# Editing a nanobody against an Acidimicrobiia monooxygenase

The target, an antibiotic biosynthesis monooxygenase from Acidimicrobiia: MAESIIVTGVIDIDPDQREAAIAATHTVMEATRAEDGCELYVFSADTADQGRFYVSEQWRDQAAMDAHMASPHLAAFMGAMGEFGVKSASLTKWTGATAEKLM

The starting binder, a 120-residue nanobody: QVQLVETGGGLVQAGGSLRLSCAASGNLSNILWYGWFRQAPGKQRELVAAIFGDGSITYADSVKGRFTISRDNTKGSVYLQMNSLKPEDTAVYYCAAFRRLPGSGYQPYWGRGTQVTVSS

Predicted starting complex, target first:
């Protein structure tokens, strides 16, 4: 059975760079969602904390995630992130989970 | 655990050429890609070129046909040949590596950068 990969995270940036960060995430989200094996890929901006973002990702398997991590659009996004004043990033990879659809 | 040192920057006239070198040392296993990025004053750092573990290469549209990325696997060196330079190529150029760590992790590494200035 293929083992799904889930990634969750919290990223804090310079609040003054919120709009630039949102724009950059649109580009990387569009490209990433077209990848084979991408099941979910979303950045969410906190509505109360102007410098806080959440990330949620689901990958079919480790090979799909490795291909994503070796993609040109992620490399470009990593370059752009230098301008957002990242204060902290806490990303967690979850493996071995079994999915059951509730709805 | 990876150190990257860029050399080869400098002042050059428009239409000229430069070759940047990036010496990579430390644990170079499982590098997913090496890349050159640049940052002009007041602008975002942008990807210029990347060479991936499978040998594939990507370039920013603004440099296609003028810049060539290459890698010497025996020396752990990454190069950027920059031809037909334009004033808009003026920037600090950074070497980067993205490594898949044992277990689950990934780690980017950045050099300190080298200045390229193209005068008209």
């Amino acid at each position: 059975m293929a083992e799904s990969i889930i990634v969750t995270g919290v990223i804090d940036i310079d609040p003054d760079q919120r709009e630039a960060a949102i724009a950059a995430t649109h580009t990387v989200m569009e490209a990433t969602r077209a990848e084979d094996g991408c099941e979910l890929y979303v950045f969410s901006a906190d509505t109360a904390d102007q410098g806080r973002f959440y990330v949620s990702e689901q990958w079919r398997d480790q090979a799909a995630m490795d291909a994503h991590m070796a993609s040109p659009h992620l490399a470009a996004f990593m370059g752009a992130m230098g301008e957002f004043g990242v204060k902290s990033a806490s990303l967690t990879k979850w493996t071995g989970a079994t999915a059951e659809k509730l709805m | 655990q990876v150190q990257l040192v860029e050399t080869g920057g400098g002042l050059v006239q428009a239409g000229g050429s430069l070759r940047l070198s990036c010496a990579a040392s430390g644990n170079l296993s499982n590098i997913l890609w090496y890349g050159w990025f640049r940052q002009a004053p007041g602008k975002q750092r942008e990807l210029v070129a990347a060479i991936f573990g499978d040998g594939s290469i990507t370039y920013a549209d603004s440099v296609k046909g003028r810049f060539t990325i290459s890698r010497d696997n025996t020396k752990g060196s990454v190069y950027l040949q920059m031809n037909s330079l334009k004033p808009e190529d003026t920037a600090v150029y950074y070497c980067a590596a993205f490594r898949r760590l044992p277990g689950s992790g990934y780690q980017p590494y950045w050099g300190r950068g080298t200045q390229v200035t193209v005068s008209s």

The site was a mostly helical stretch of the target. M69 and M78 offered greasy side chains near P72 and the small A75, A76 and G79, with acidic D66 and E83 on the flanks. The nanobody covered it with all three CDR loops and part of its framework.

All structures and outcomes here were computed, with no experiment behind them. Numbering is sequential along each chain and follows no antibody scheme. Each candidate was built from, and compared with, the incumbent, the best design so far.

## Y106P

Y106P was expected to lower affinity sharply. In CDR3, Y106 had hydrogen-bonded to the target's Q62 and D66 while resting against M65 and M69. Proline lacks both the hydroxyl and the aromatic ring and constrains the backbone, which may explain why this candidate could not be placed reliably.

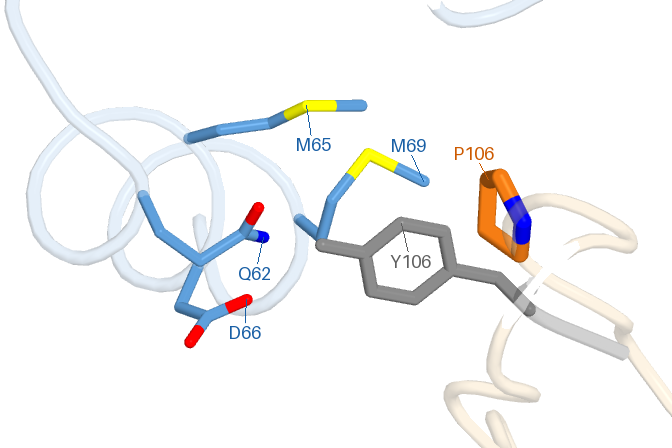
Y106P overlaid on the incumbent's pose, with the old side chain gray, the new one orange, and target Q62, M65, D66 and M69 blue. Each close-up shows one of several predicted models, with close polar atoms joined by dashes; a bond that most other predictions lack is treated as absent in the text.

## L32A+Y34V+F52M

The predicted outcome for L32A+Y34V+F52M was a large loss. The binder's L32 had leaned on target M69 and its F52 on A70, S71 and P72, while Y34 had no lasting contact. The new pose was too uncertain to show which edit mattered.

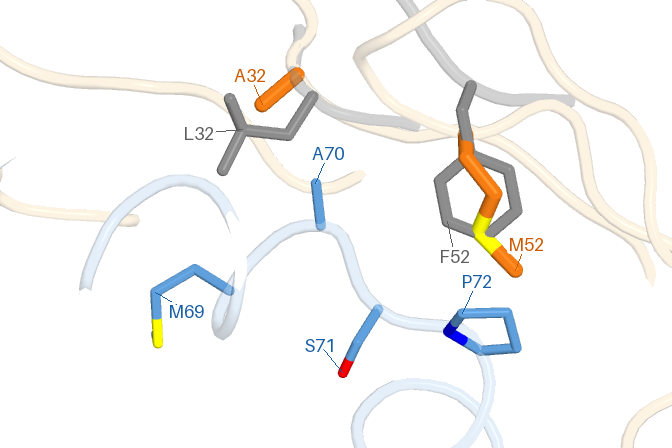
F52M and L32A overlaid on the incumbent's pose, beside target M69 to P72.

## L32I+T58S+Y106L

Modelling estimated that L32I+T58S+Y106L greatly diminished binding, and left the pose unresolved. Leucine could not supply the side-chain hydrogen bonds of Y106, a possible cause, although the other edits also altered residues touching target M69 and P72.

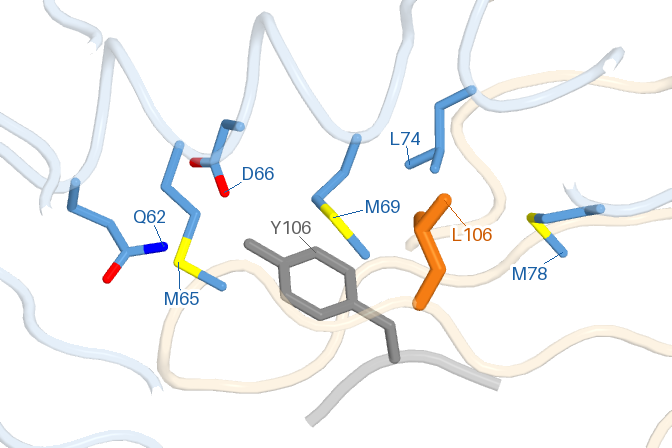
Y106L overlaid on the incumbent's pose, near target Q62, M65, D66 and M69.

## W33L+F98Y+Y106W

W33L+F98Y+Y106W strongly reduced predicted target engagement. The binder's W33, F98 and Y106 had all met target M69, W33 through a hydrogen bond to its backbone. Reshaping this aromatic cluster may have spoiled the fit, and no dependable pose emerged.

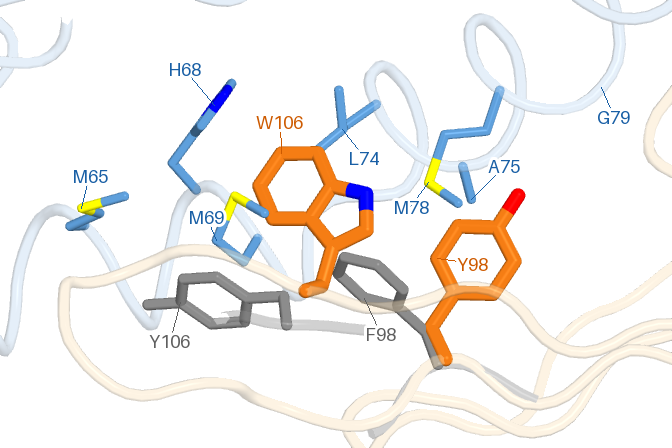
Y106W and F98Y overlaid on the incumbent's pose, around target M65, M69, A75 and M78.

## N30G+F52M+T58V+S104G

With N30G+F52M+T58V+S104G in place, the nanobody was predicted to bind worse. F52 and T58 in CDR2 had shared target P72, S104 had touched target K93, and N30 had no steady partner. What replaced those contacts was unclear.

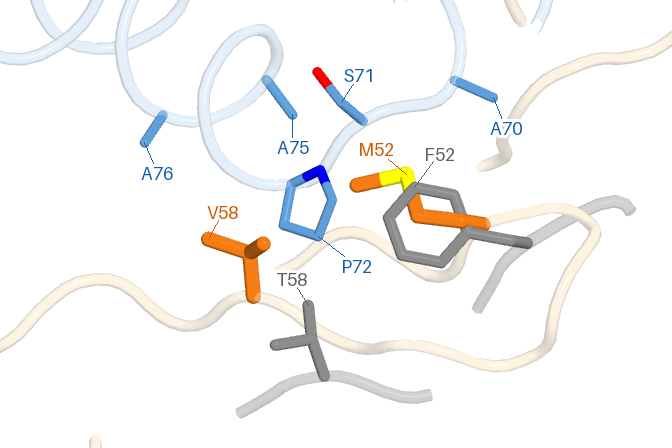
F52M and T58V beside target A70, S71 and P72.

## R100T

R100T was expected to weaken affinity considerably. R100 in CDR3 had formed a salt bridge with target D66, despite lying near the positive K93. Short, branched threonine cannot make that bridge, but without a trustworthy pose, lost charge could not be separated from altered loop shape.

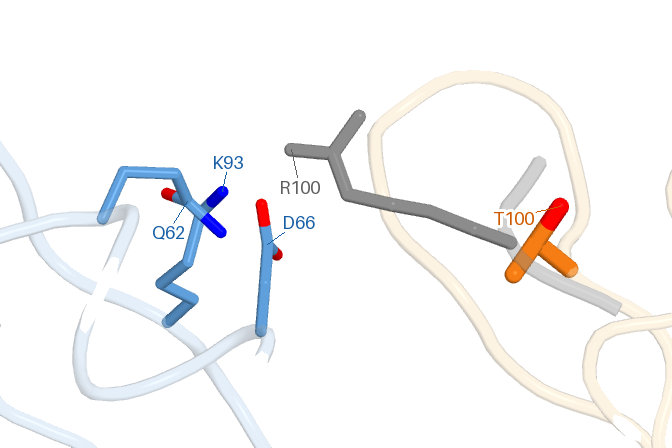
R100T with target Q62, D66 and K93.

## W33F+F52L+F98L+R100N

Against the incumbent, W33F+F52L+F98L+R100N came out as a heavy predicted loss. Every edit shrank a side chain that had touched the target between D66 and M78. Together they may have removed too much contact, though the new geometry was uncertain.

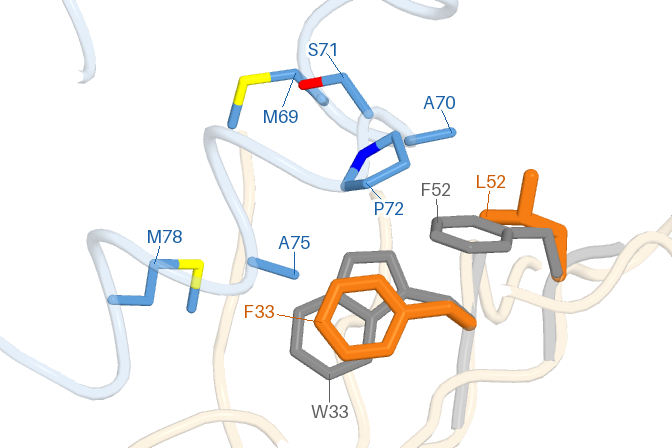
W33F and F52L overlaid on the incumbent's pose, near target M69, P72, A75 and M78.

## F52H+F98M+R100Q+S104Q

The calculation indicated that F52H+F98M+R100Q+S104Q diminished binding. A more polar ring replaced the one on target P72, and the charge facing D66 disappeared. No clear pose tied the decline to any one edit.

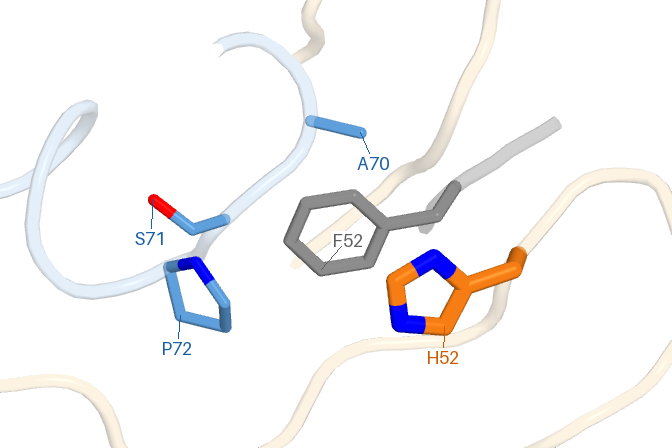
F52H beside target A70, S71 and P72.

## F52M+F98T+S104G

Modelled engagement fell steeply with F52M+F98T+S104G, and the binder's placement became doubtful. F98 had lain against target M69 and M78. Small, polar threonine may suit those methionines poorly, but it was not tested alone.

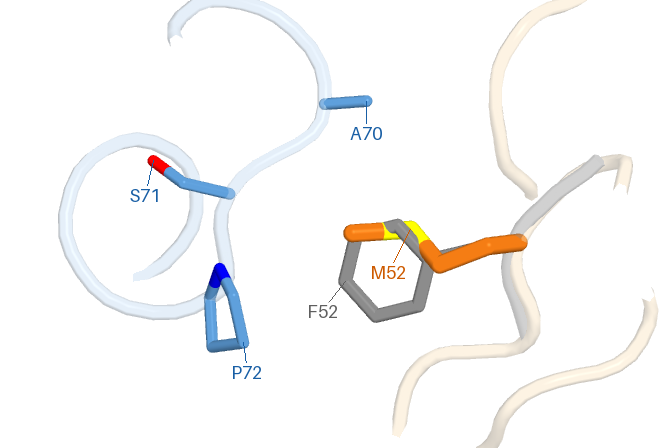
F52M overlaid on the incumbent's pose, beside target A70, S71 and P72.

## L32V+F52V+F98M+S104W

Carrying L32V+F52V+F98M+S104W, the nanobody was predicted to bind far worse. The valines shortened side chains facing target M69 and P72, while tryptophan added bulk where serine had met K93. No convincing pose explained the result, and the starting design remained the incumbent.

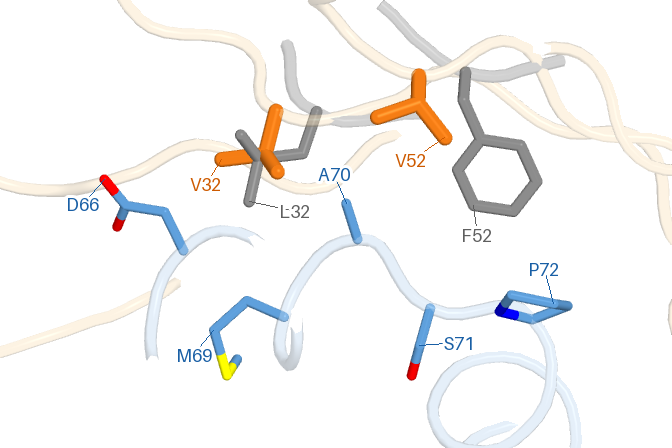
F52V and L32V near target D66, M69, A70 and P72.

## T58W

T58W was expected to raise affinity. This CDR2 position still contacted target P72, now with a broad aromatic side chain, and the framework's W110 gained contact with target G79. Aromatic rings often stack well on proline, a plausible reason for the gain. This candidate became the incumbent.

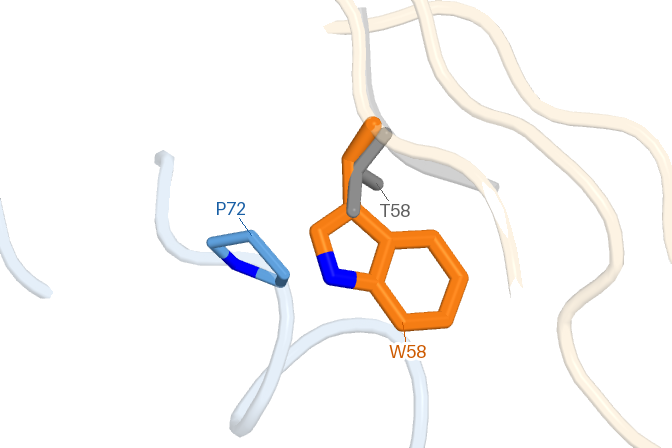
T58W beside target P72.

## L32A+Y34V+F98L+R100K

The computed outcome for L32A+Y34V+F98L+R100K was a gain. Binder position 32 shifted from target M69 to A70, L98 kept M78 but released M69, and K100 preserved the D66 salt bridge. V34 stayed off the interface.

Elsewhere, W33 lost contact with target A70 and M78, and Y106 lost its hydrogen bond to Q62. These sparser contacts did not explain the improvement. All four edits were carried forward.

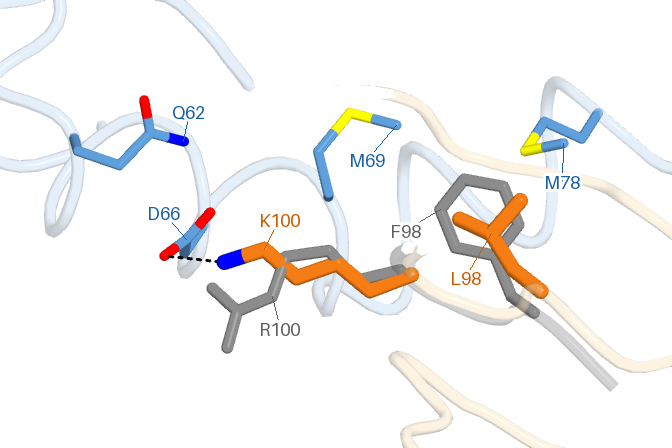
F98L and R100K with target Q62, D66, M69 and M78.

## F52M+G53S+G103D

Modelling estimated that F52M+G53S+G103D boosted binding. M52 held target S71 and P72 but gave up A70, which S53 now grazed. D103 found no steady partner, and S104 loosened from target K93.

All three edits joined the incumbent, with none individually credited. F52M had also appeared in losing candidates, a reminder that a combination's result says little about each member.

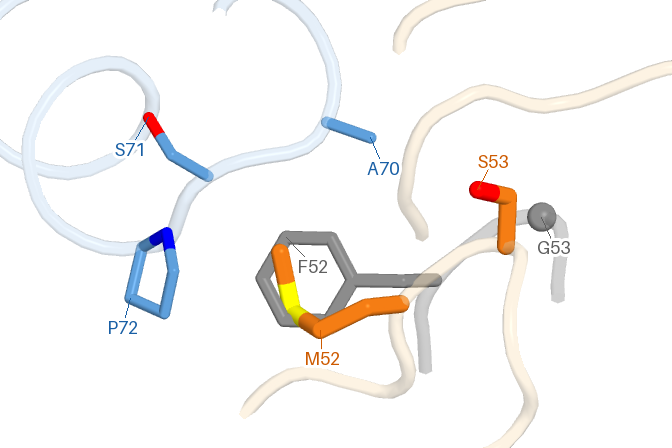
F52M and G53S beside target A70, S71 and P72.

## K100V+Y106S+P108Y

K100V+Y106S+P108Y severely reduced predicted engagement, leaving no reliable pose. The edits removed the lysine and tyrosine that had bonded to target D66 and replaced the proline resting on M78. CDR3 may have lost both its grip and its shape.

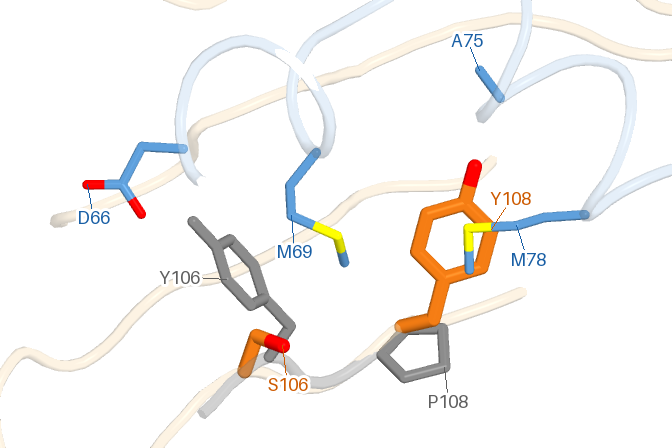
P108Y and Y106S overlaid on the incumbent's pose, near target D66, M69, A75 and M78.

## K100N

With K100N in place, the nanobody was predicted to bind about as well as the incumbent, which stayed. The salt bridge to target D66 dwindled to a glancing contact, so it seemed dispensable here. The earlier cost of R100T may have reflected threonine itself or the different surrounding sequence.

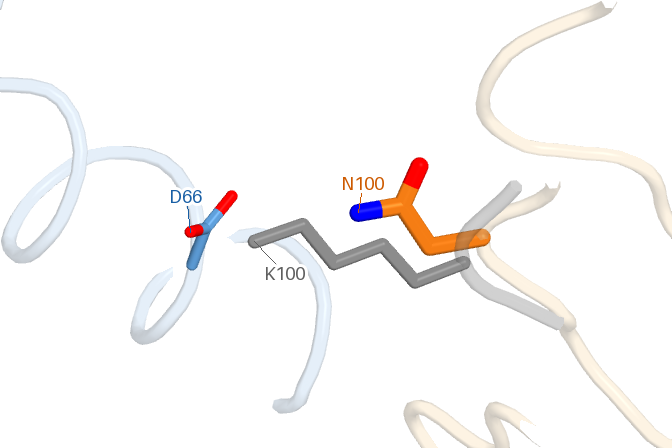
K100N beside target D66.

## A32L+W58D+K100R

A32L+W58D+K100R was expected to lower affinity drastically. Yet L32 regained target M69, R100 bridged to D66, and W33 and Y106 recovered hydrogen bonds to the M69 backbone and Q62, respectively. D58 still touched target P72, and putting a charge against that nonpolar ring may have outweighed the added contacts, though the edit was not isolated.

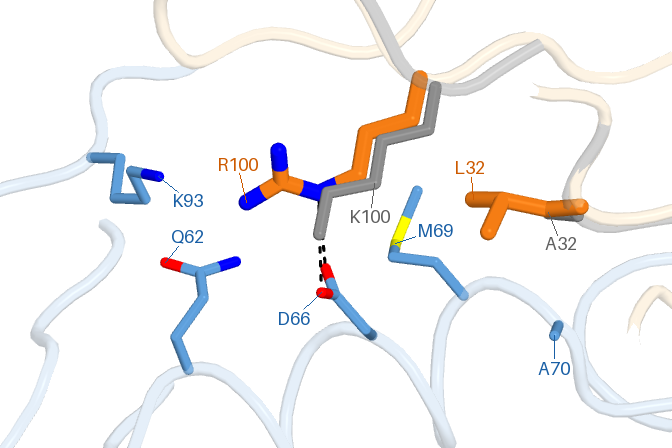
K100R and A32L with target D66, M69, A70 and K93.

## W58Y+R99K+S104G

The predicted outcome for W58Y+R99K+S104G was a wash, so the incumbent stayed. Y58 kept the contact with target P72, consistent with either aromatic ring serving there. Before and after, binder position 99 had no steady contact and position 104 only brushed target K93.

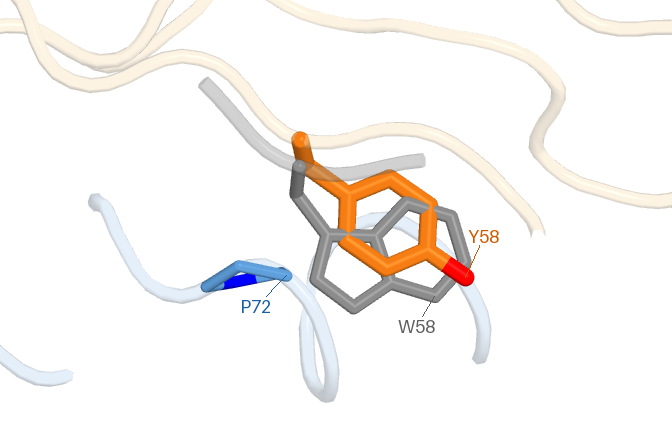
W58Y beside target P72.

## The resulting design

The best design overall: QVQLVETGGGLVQAGGSLRLSCAASGNLSNIAWVGWFRQAPGKQRELVAAIMSDGSIWYADSVKGRFTISRDNTKGSVYLQMNSLKPEDTAVYYCAALRKLPDSGYQPYWGRGTQVTVSS

It carried L32A+Y34V+F52M+G53S+T58W+F98L+R100K+G103D. Its predicted binding was far better than the start's, with moderate confidence in the modelled interface.

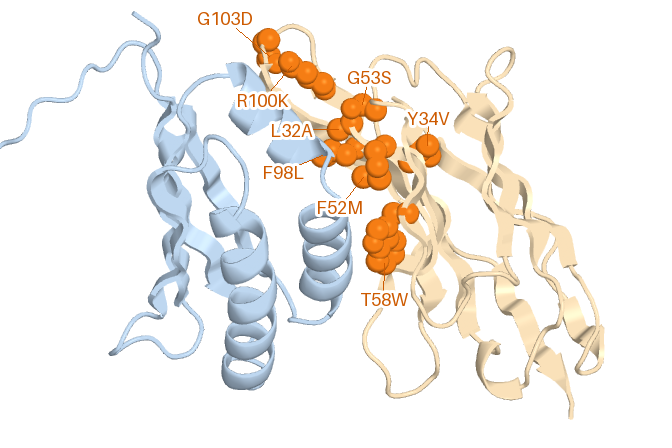
The whole final complex, with the target pale blue, the binder pale orange and the edited side chains as orange spheres.

## What this target wants

The predictions favored an aromatic residue at binder position 58, against target P72. Tryptophan gave the only gain traced to a single edit, and tyrosine appeared comparable. They also favored keeping Y106, which combined a hydrogen bond to target D66 with packing on M69. Every candidate that replaced it fared far worse, although only proline was tested alone.

Nonpolar side chains carried much of the remaining modelled interface: A32 on target A70, W33 on A75, M52 on S71 and P72, L98 on M69 and M78, and P108 on M78. Opposite D66, position 100 accepted lysine or asparagine in the final background. The framework, never edited at its contacts, laid F37, L47 and W110 over the target's small A75, A76 and G79, and brought polar Q39, Q44 and R45 to E83.

The predictions argued against proline at 106 and threonine at 100 and, less directly, against aspartate at 58, threonine at 98 or a smaller residue at 33. Extra contacts alone did not guarantee better predicted binding.